User: What chemical problem does this site on a class I SAM-dependent methyltransferase from Bacillota pose?

The target sequence is: MNNSWEMKYRELKNIWGLEAEHILVQYQTMVKPGKVLDLGIGEGRNSLMFALKGHKIEGVDISETALQRCKELFTDIGCEYSLVHKELSEYEIQEQNCSLIISTWSLNFLKKTEAIQIIKEAQRGLVSGGLLYIGVFSKDDPQYQEYKAKYQEVETDSYYIPERNIIKTYFEKNELLRTIESDCEIICIKEDISLDIGHGEEHYHGALELVIRKI

The starting binder, a 70-residue minibinder, is: SMEGLSPEERERVRETRRLILALRYVMQVNEVREERPAAGEAGDPEIDRALDEENERAVRDAIEHAESIQ

In silico complex, binder last:
Amino acid sequence: MNNSWEMKYRELKNIWGLEAEHILVQYQTMVKPGKVLDLGIGEGRNSLMFALKGHKIEGVDISETALQRCKELFTDIGCEYSLVHKELSEYEIQEQNCSLIISTWSLNFLKKTEAIQIIKEAQRGLVSGGLLYIGVFSKDDPQYQEYKAKYQEVETDSYYIPERNIIKTYFEKNELLRTIESDCEIICIKEDISLDIGHGEEHYHGALELVIRKI
Amino acid sequence: SMEGLSPEERERVRETRRLILALRYVMQVNEVREERPAAGEAGDPEIDRALDEENERAVRDAIEHAESIQ
Repeated sequence: MNNSWEMKYRELKNIWGLEAEHILVQYQTMVKPGKVLDLGIGEGRNSLMFALKGHKIEGVDISETALQRCKELFTDIGCEYSLVHKELSEYEIQEQNCSLIISTWSLNFLKKTEAIQIIKEAQRGLVSGGLLYIGVFSKDDPQYQEYKAKYQEVETDSYYIPERNIIKTYFEKNELLRTIESDCEIICIKEDISLDIGHGEEHYHGALELVIRKI
Repeated sequence: SMEGLSPEERERVRETRRLILALRYVMQVNEVREERPAAGEAGDPEIDRALDEENERAVRDAIEHAESIQ
């Protein structure tokens, strides 16, 4: 590839900063034709790759601003999409409807019982051979101990942070594994503690990522 | 804006945008696979072969599109 194409790649990467989660990129070819549901779609960074492949995208989010940006992106590329402005705890997942369901760092903002309910409903929402991706924060996240010490626990491992008017919920690996229903199998589970050394600030993240397939 | 474009011109613009973004995902696939050994993750040969085929198709489509607009 010549220097002109390399410069265009750099400009695209710099200007359009939406990147999918690495695990979604790694397993993208296992996603069967069909509908993709993104629970907490935001601006669409995890769904865009699948939209480009011709999947119909359904996205759910509480942020009208994020959904408007997602709508502009998907309209600009001409993909088929439906965006729903709703809290995740109030959204009804249709059974046996999707080839892929995505939830990335969105369930951490719900009380634990609500998050677990959604994980189970998402499994039921998969077609046979469909995939579910879940990314949540783990109890190894340094912020977990800070919040446990400082804030009101409204449910087990769910803390209310009044300064931001949000809930933060943390998980451990075996707890997440126990949510897997008998007609689903594990493709990948990844537990990570990583240092985010972005400019000017060090920030550790504890994360759990799960990919399961409906049999 | 696309307001002054014919339906065919609008679709050509959207196709160009899709191809540019597909090339970004070619780059991200390569980055993910290059980072895998450092993260201690094993590759799956069938998954890797499927990713190679997808990347080759995306690059081929972009080249063919660029040639068609000259």

Advisor: The largely helical surface mixes greasy side chains with charged ones, so a binder must cover the former without stranding the latter. Structures and binding effects here are all predicted by computation, not measured.

User: The first trial mutates the starting binder with L21R and L51A. What happens?

Advisor: L21, in binder helix 1, rests against target W16, L48 and L52, while L51, in helix 2, meets target Q28. The pair is predicted to destabilize the complex severely, and no reliable pose emerges. Burying arginine among hydrophobic residues is a plausible cause, though shortening L51 may contribute. The start remains the working design.

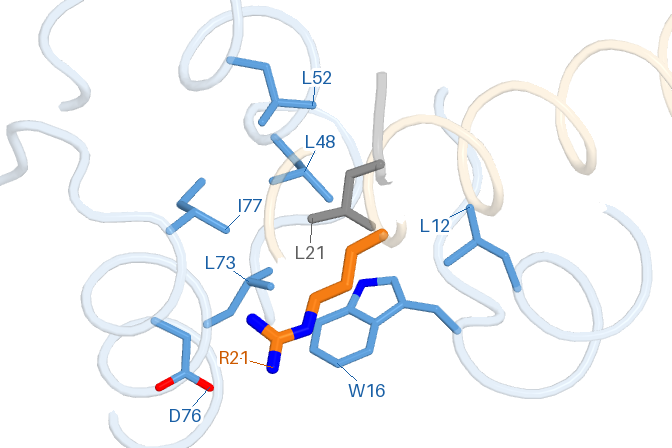
L21R overlaid on the earlier pose near target W16, L48 and L52, with the old side chain gray, the new one orange and target residues blue. These views use one predicted model apiece and draw its polar contacts as dashes; the text counts only contacts that most of the models share.

User: What about I20N with A50G?

Advisor: Binder I20 has no consistent partner, and A50 touches target T29. The predicted effect is neutral, so neither is kept. N20 hydrogen-bonds to target K8 and meets L12, while G50 nearly loses T29; gain and loss may cancel.

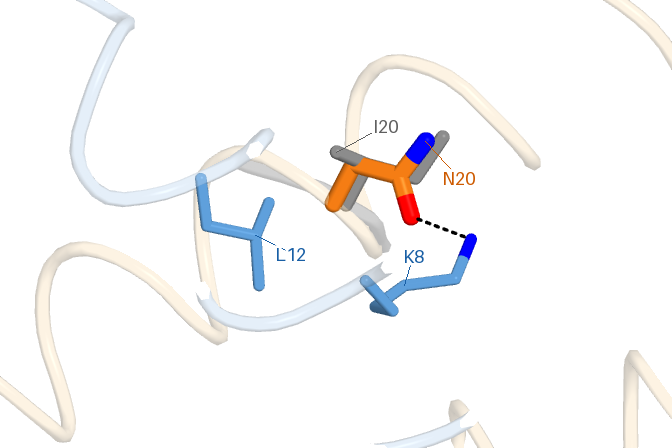
I20N beside target K8 and L12.

User: And R17Y with E54P?

Advisor: Binder R17 lies against target D76, forming a salt bridge and a hydrogen bond to its backbone. E54 only grazes target Q28 and K53. The modelled interaction gets far weaker, leaving no trustworthy pose, and both are dropped. Tyrosine cannot form that salt bridge, and proline probably disrupts helix 2, but their shares are unclear.

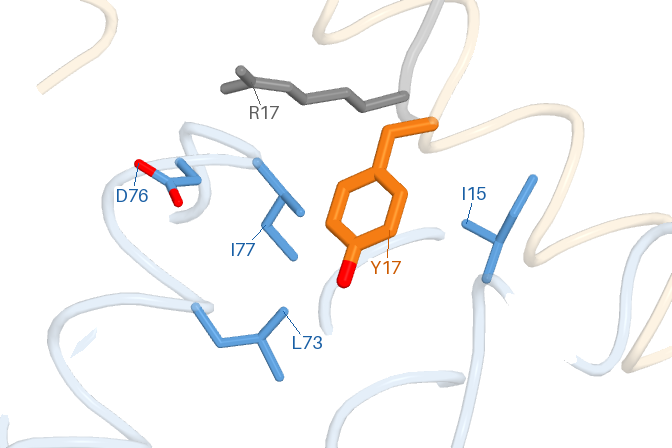
R17Y with target I15, L73, D76 and I77.

User: How do R14V and E31Q fare?

Advisor: Binder R14 leans on target D76 and I77, and E31 sits near the like-charged target E19. The variant is level by the score and is set aside. V14 retains I77, Q31 just brushes E19, and binder R18 gains a hydrogen bond to the backbone of target L52. Removing the apparent repulsion brings no net benefit in this pairing.

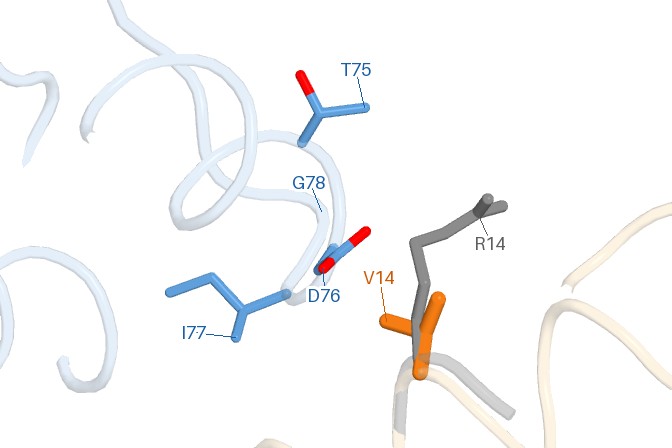
R14V near target D76 and I77.

User: What does E41F do?

Advisor: E41, in the binder's loop, forms a salt bridge with target K190. The modelled interaction is essentially unchanged, so E41 stays. Phenylalanine lies against target Q26 and K190, and binder R36 and I47 pick up Q26, while R24 loses its packing against target W16. New contacts may simply replace the old.

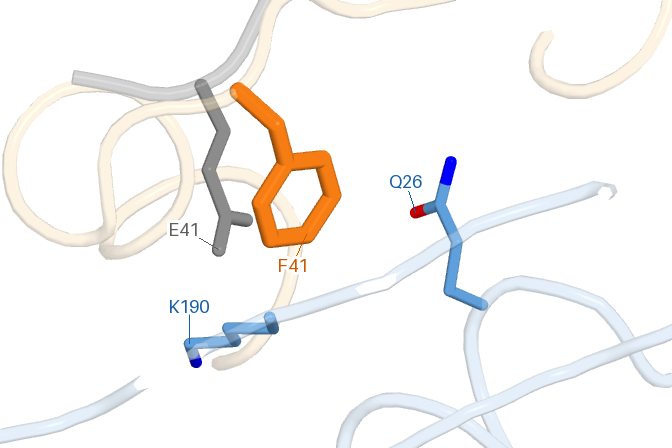
E41F with target Q26 and K190.

User: Suppose R17Y is paired with E31R?

Advisor: These replace the binder's link to target D76 and its glutamate near target E19. The predicted effect is negative, and neither is adopted. R31 forms a salt bridge with E19. Y17 hydrogen-bonds to target E11 and touches L12 and D76, but the bridge and backbone bond to D76 are gone, and binder R18 and V32 also lose contacts. Both R17Y variants fall behind, suggesting that arginine matters, although neither isolates it.

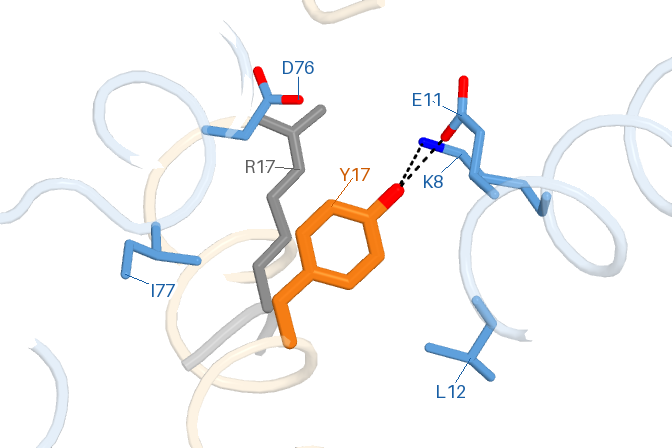
R17Y among target E11, L12 and D76.

User: What comes of R14Q with Q28T?

Advisor: Binder R14 contacts target D76 and I77; binder Q28 touches target V25 and hydrogen-bonds to the backbone of A20. The predicted effect is negligible, leaving the working design as it is. Q14 bonds to the backbone of target T75 and meets I77 and G78, perhaps compensating for T28, which keeps only V25.

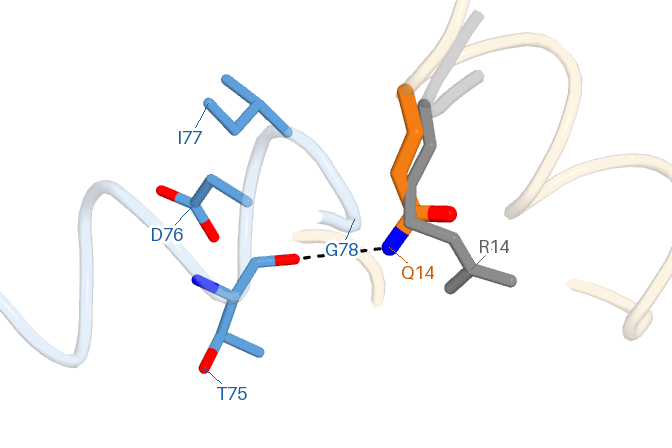
R14Q beside target T75, I77 and G78.

User: And R36H alone?

Advisor: Binder R36 makes only glancing contact with target Q26. Histidine is inferior by the score and is discarded. It finds no lasting partner, but losing so faint a contact hardly explains the result.

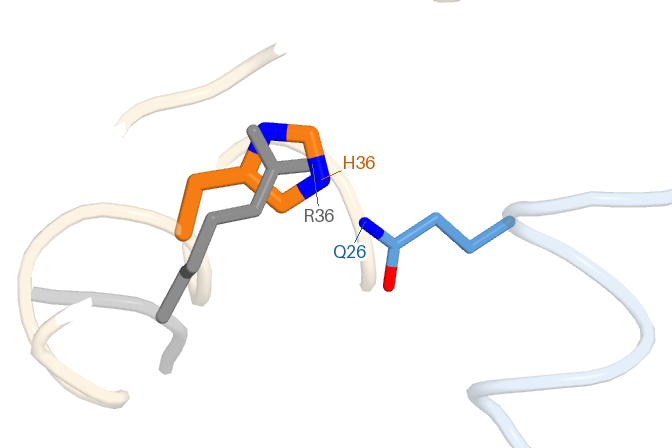
R36H near target Q26.

User: What about A66V?

Advisor: A66, late in binder helix 2, has no regular contact with the target. The modelled interaction holds steady, and alanine stays. Valine makes no regular contact either, which probably accounts for the indifference.

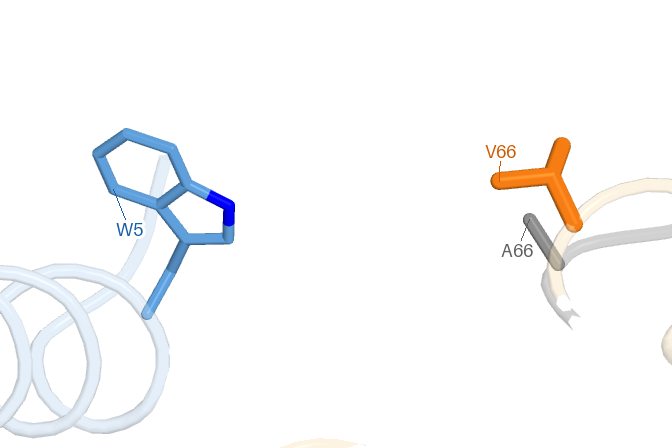
A66V with target W5.

User: How does R24F turn out?

Advisor: Binder R24 rests on target W16 and hydrogen-bonds to the backbones of W16 and L18. The mutation is predicted to stabilize the complex and enters the working design. The ring nestles among target Y9, L12, K13, L18 and E19. Binder L21 also gains target L12, L23 reaches W5, and E31 hydrogen-bonds to Y9. Burying the ring and drawing in this target helix apparently outweighs the lost backbone bonds.

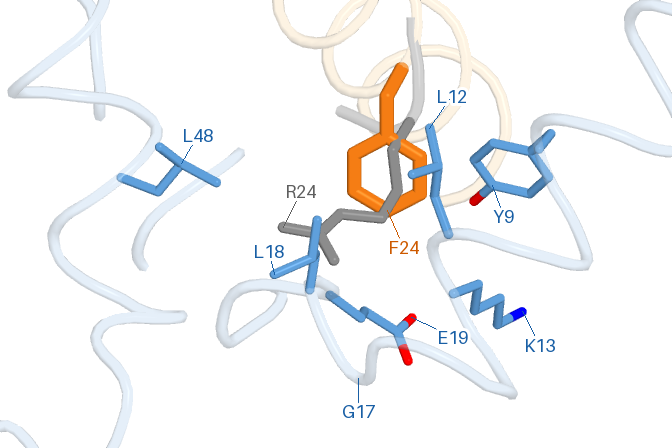
R24F among target Y9, L12, K13, L18 and E19.

User: From there, what do F24Y and V32A do?

Advisor: Binder F24 occupies that pocket, and V32 covers target H22 and V25. The modelled interaction gets much weaker, so both are rejected. Y24 loses target L18 and E19, A32 loses V25, and binder L21 trades target L12 for W16. The hydroxyl may fit poorly and alanine may leave a gap; this trial cannot separate the two.

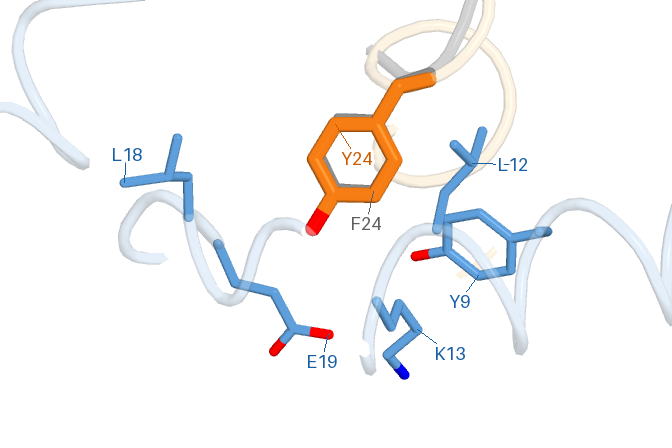
F24Y with target Y9, L12, K13, L18 and E19.

User: What is the effect of R14P?

Advisor: In the working design, binder R14 touches target I77. Proline is predicted to destabilize the complex and is not retained. It only skims target D76, while binder R17 loses its backbone bond to D76 and L21 loses target L12. Since valine and glutamine are tolerated here in paired mutations, helix distortion is a likelier cause than the missing charge.

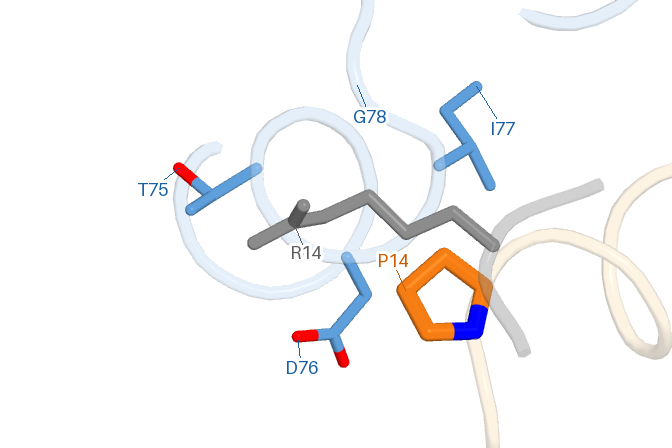
R14P near target D76 and I77.

User: And A22K together with L51Q?

Advisor: Binder A22 scarcely reaches target L52, and L51 lies against target Q28 and T29. The pair is superior by the score, and both join the working design. K22 now rests on L52, presumably through its hydrocarbon stem. Q51 keeps the leucine's contacts and adds a hydrogen bond to target Q28, while binder I47 gains target M30. Either mutation, or both, could be responsible.

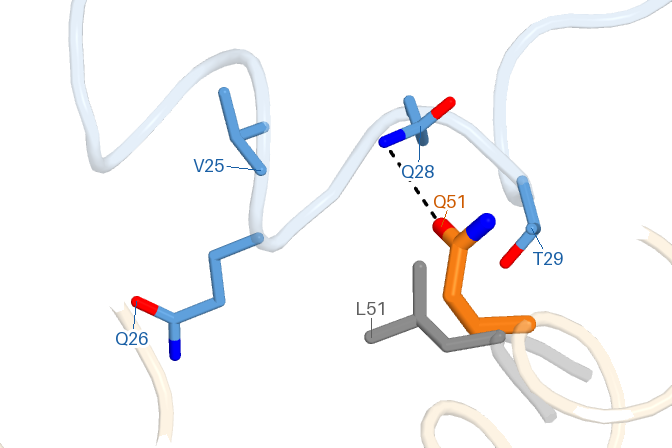
L51Q beside target Q28 and T29.

User: What happens with Y25F and P37A?

Advisor: Binder Y25 sits on target L48, M49 and L52 and now hydrogen-bonds to the backbone of L18; P37 has no stable partner. The predicted effect is neutral, and neither is carried forward. F25 keeps the hydrophobic contacts without the bond, and A37 stays unengaged. Binder Q51 exchanges target Q28 for a bond to the backbone of V25, and R36 settles against target Q26, so small shifts may balance out.

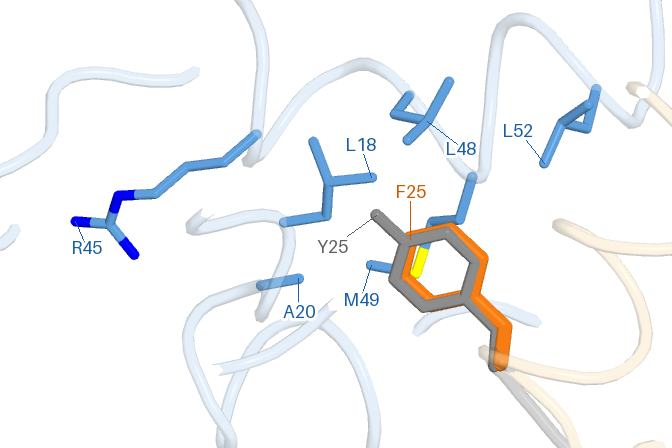
Y25F with target L18, L48, M49 and L52.

User: And Y25F by itself?

Advisor: This removes only the hydroxyl from the binder ring that links target L18 with L48, M49 and L52. The modelled interaction stays about the same, so tyrosine remains. F25 preserves the packing, suggesting that the hydrogen bond adds little.

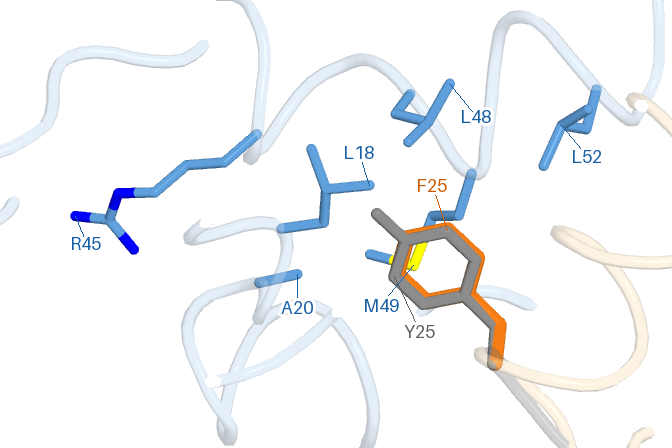
Y25F alone, beside target L18, L48, M49 and L52.

User: Which design is best overall?

Advisor: The one carrying A22K, R24F and L51Q. It is far superior to the start by the score, and its interface is predicted with confidence.

Its sequence is: SMEGLSPEERERVRETRRLILKLFYVMQVNEVREERPAAGEAGDPEIDRAQDEENERAVRDAIEHAESIQ

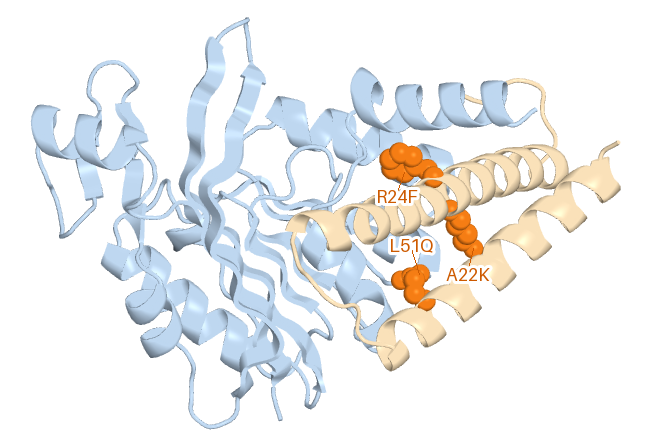
The whole final complex, target pale blue and binder pale orange, with side chains that differ from the start as orange spheres.

User: So what does this target want from a binder?

Advisor: The predictions favor a hydrophobic core on binder helix 1: phenylalanine at 24 for the pocket around target Y9, L12 and L18, and tyrosine or phenylalanine at 25 against target L48, M49 and L52. Leucine at 21 and valine at 32 also look worth keeping, though they change only in paired trials.

Around that core, they favor binder R17 facing target D76, R36 for unclear reasons, and long polar side chains at 22 and 51, supported as a pair, against target L52 and Q28. Binder positions 14, 41 and 66 appear more forgiving.

They disfavor proline at 14 and, less certainly, proline at 54, charge at 21, and tyrosine at 17 or 24. An added hydrogen bond or salt bridge does not guarantee stronger predicted binding.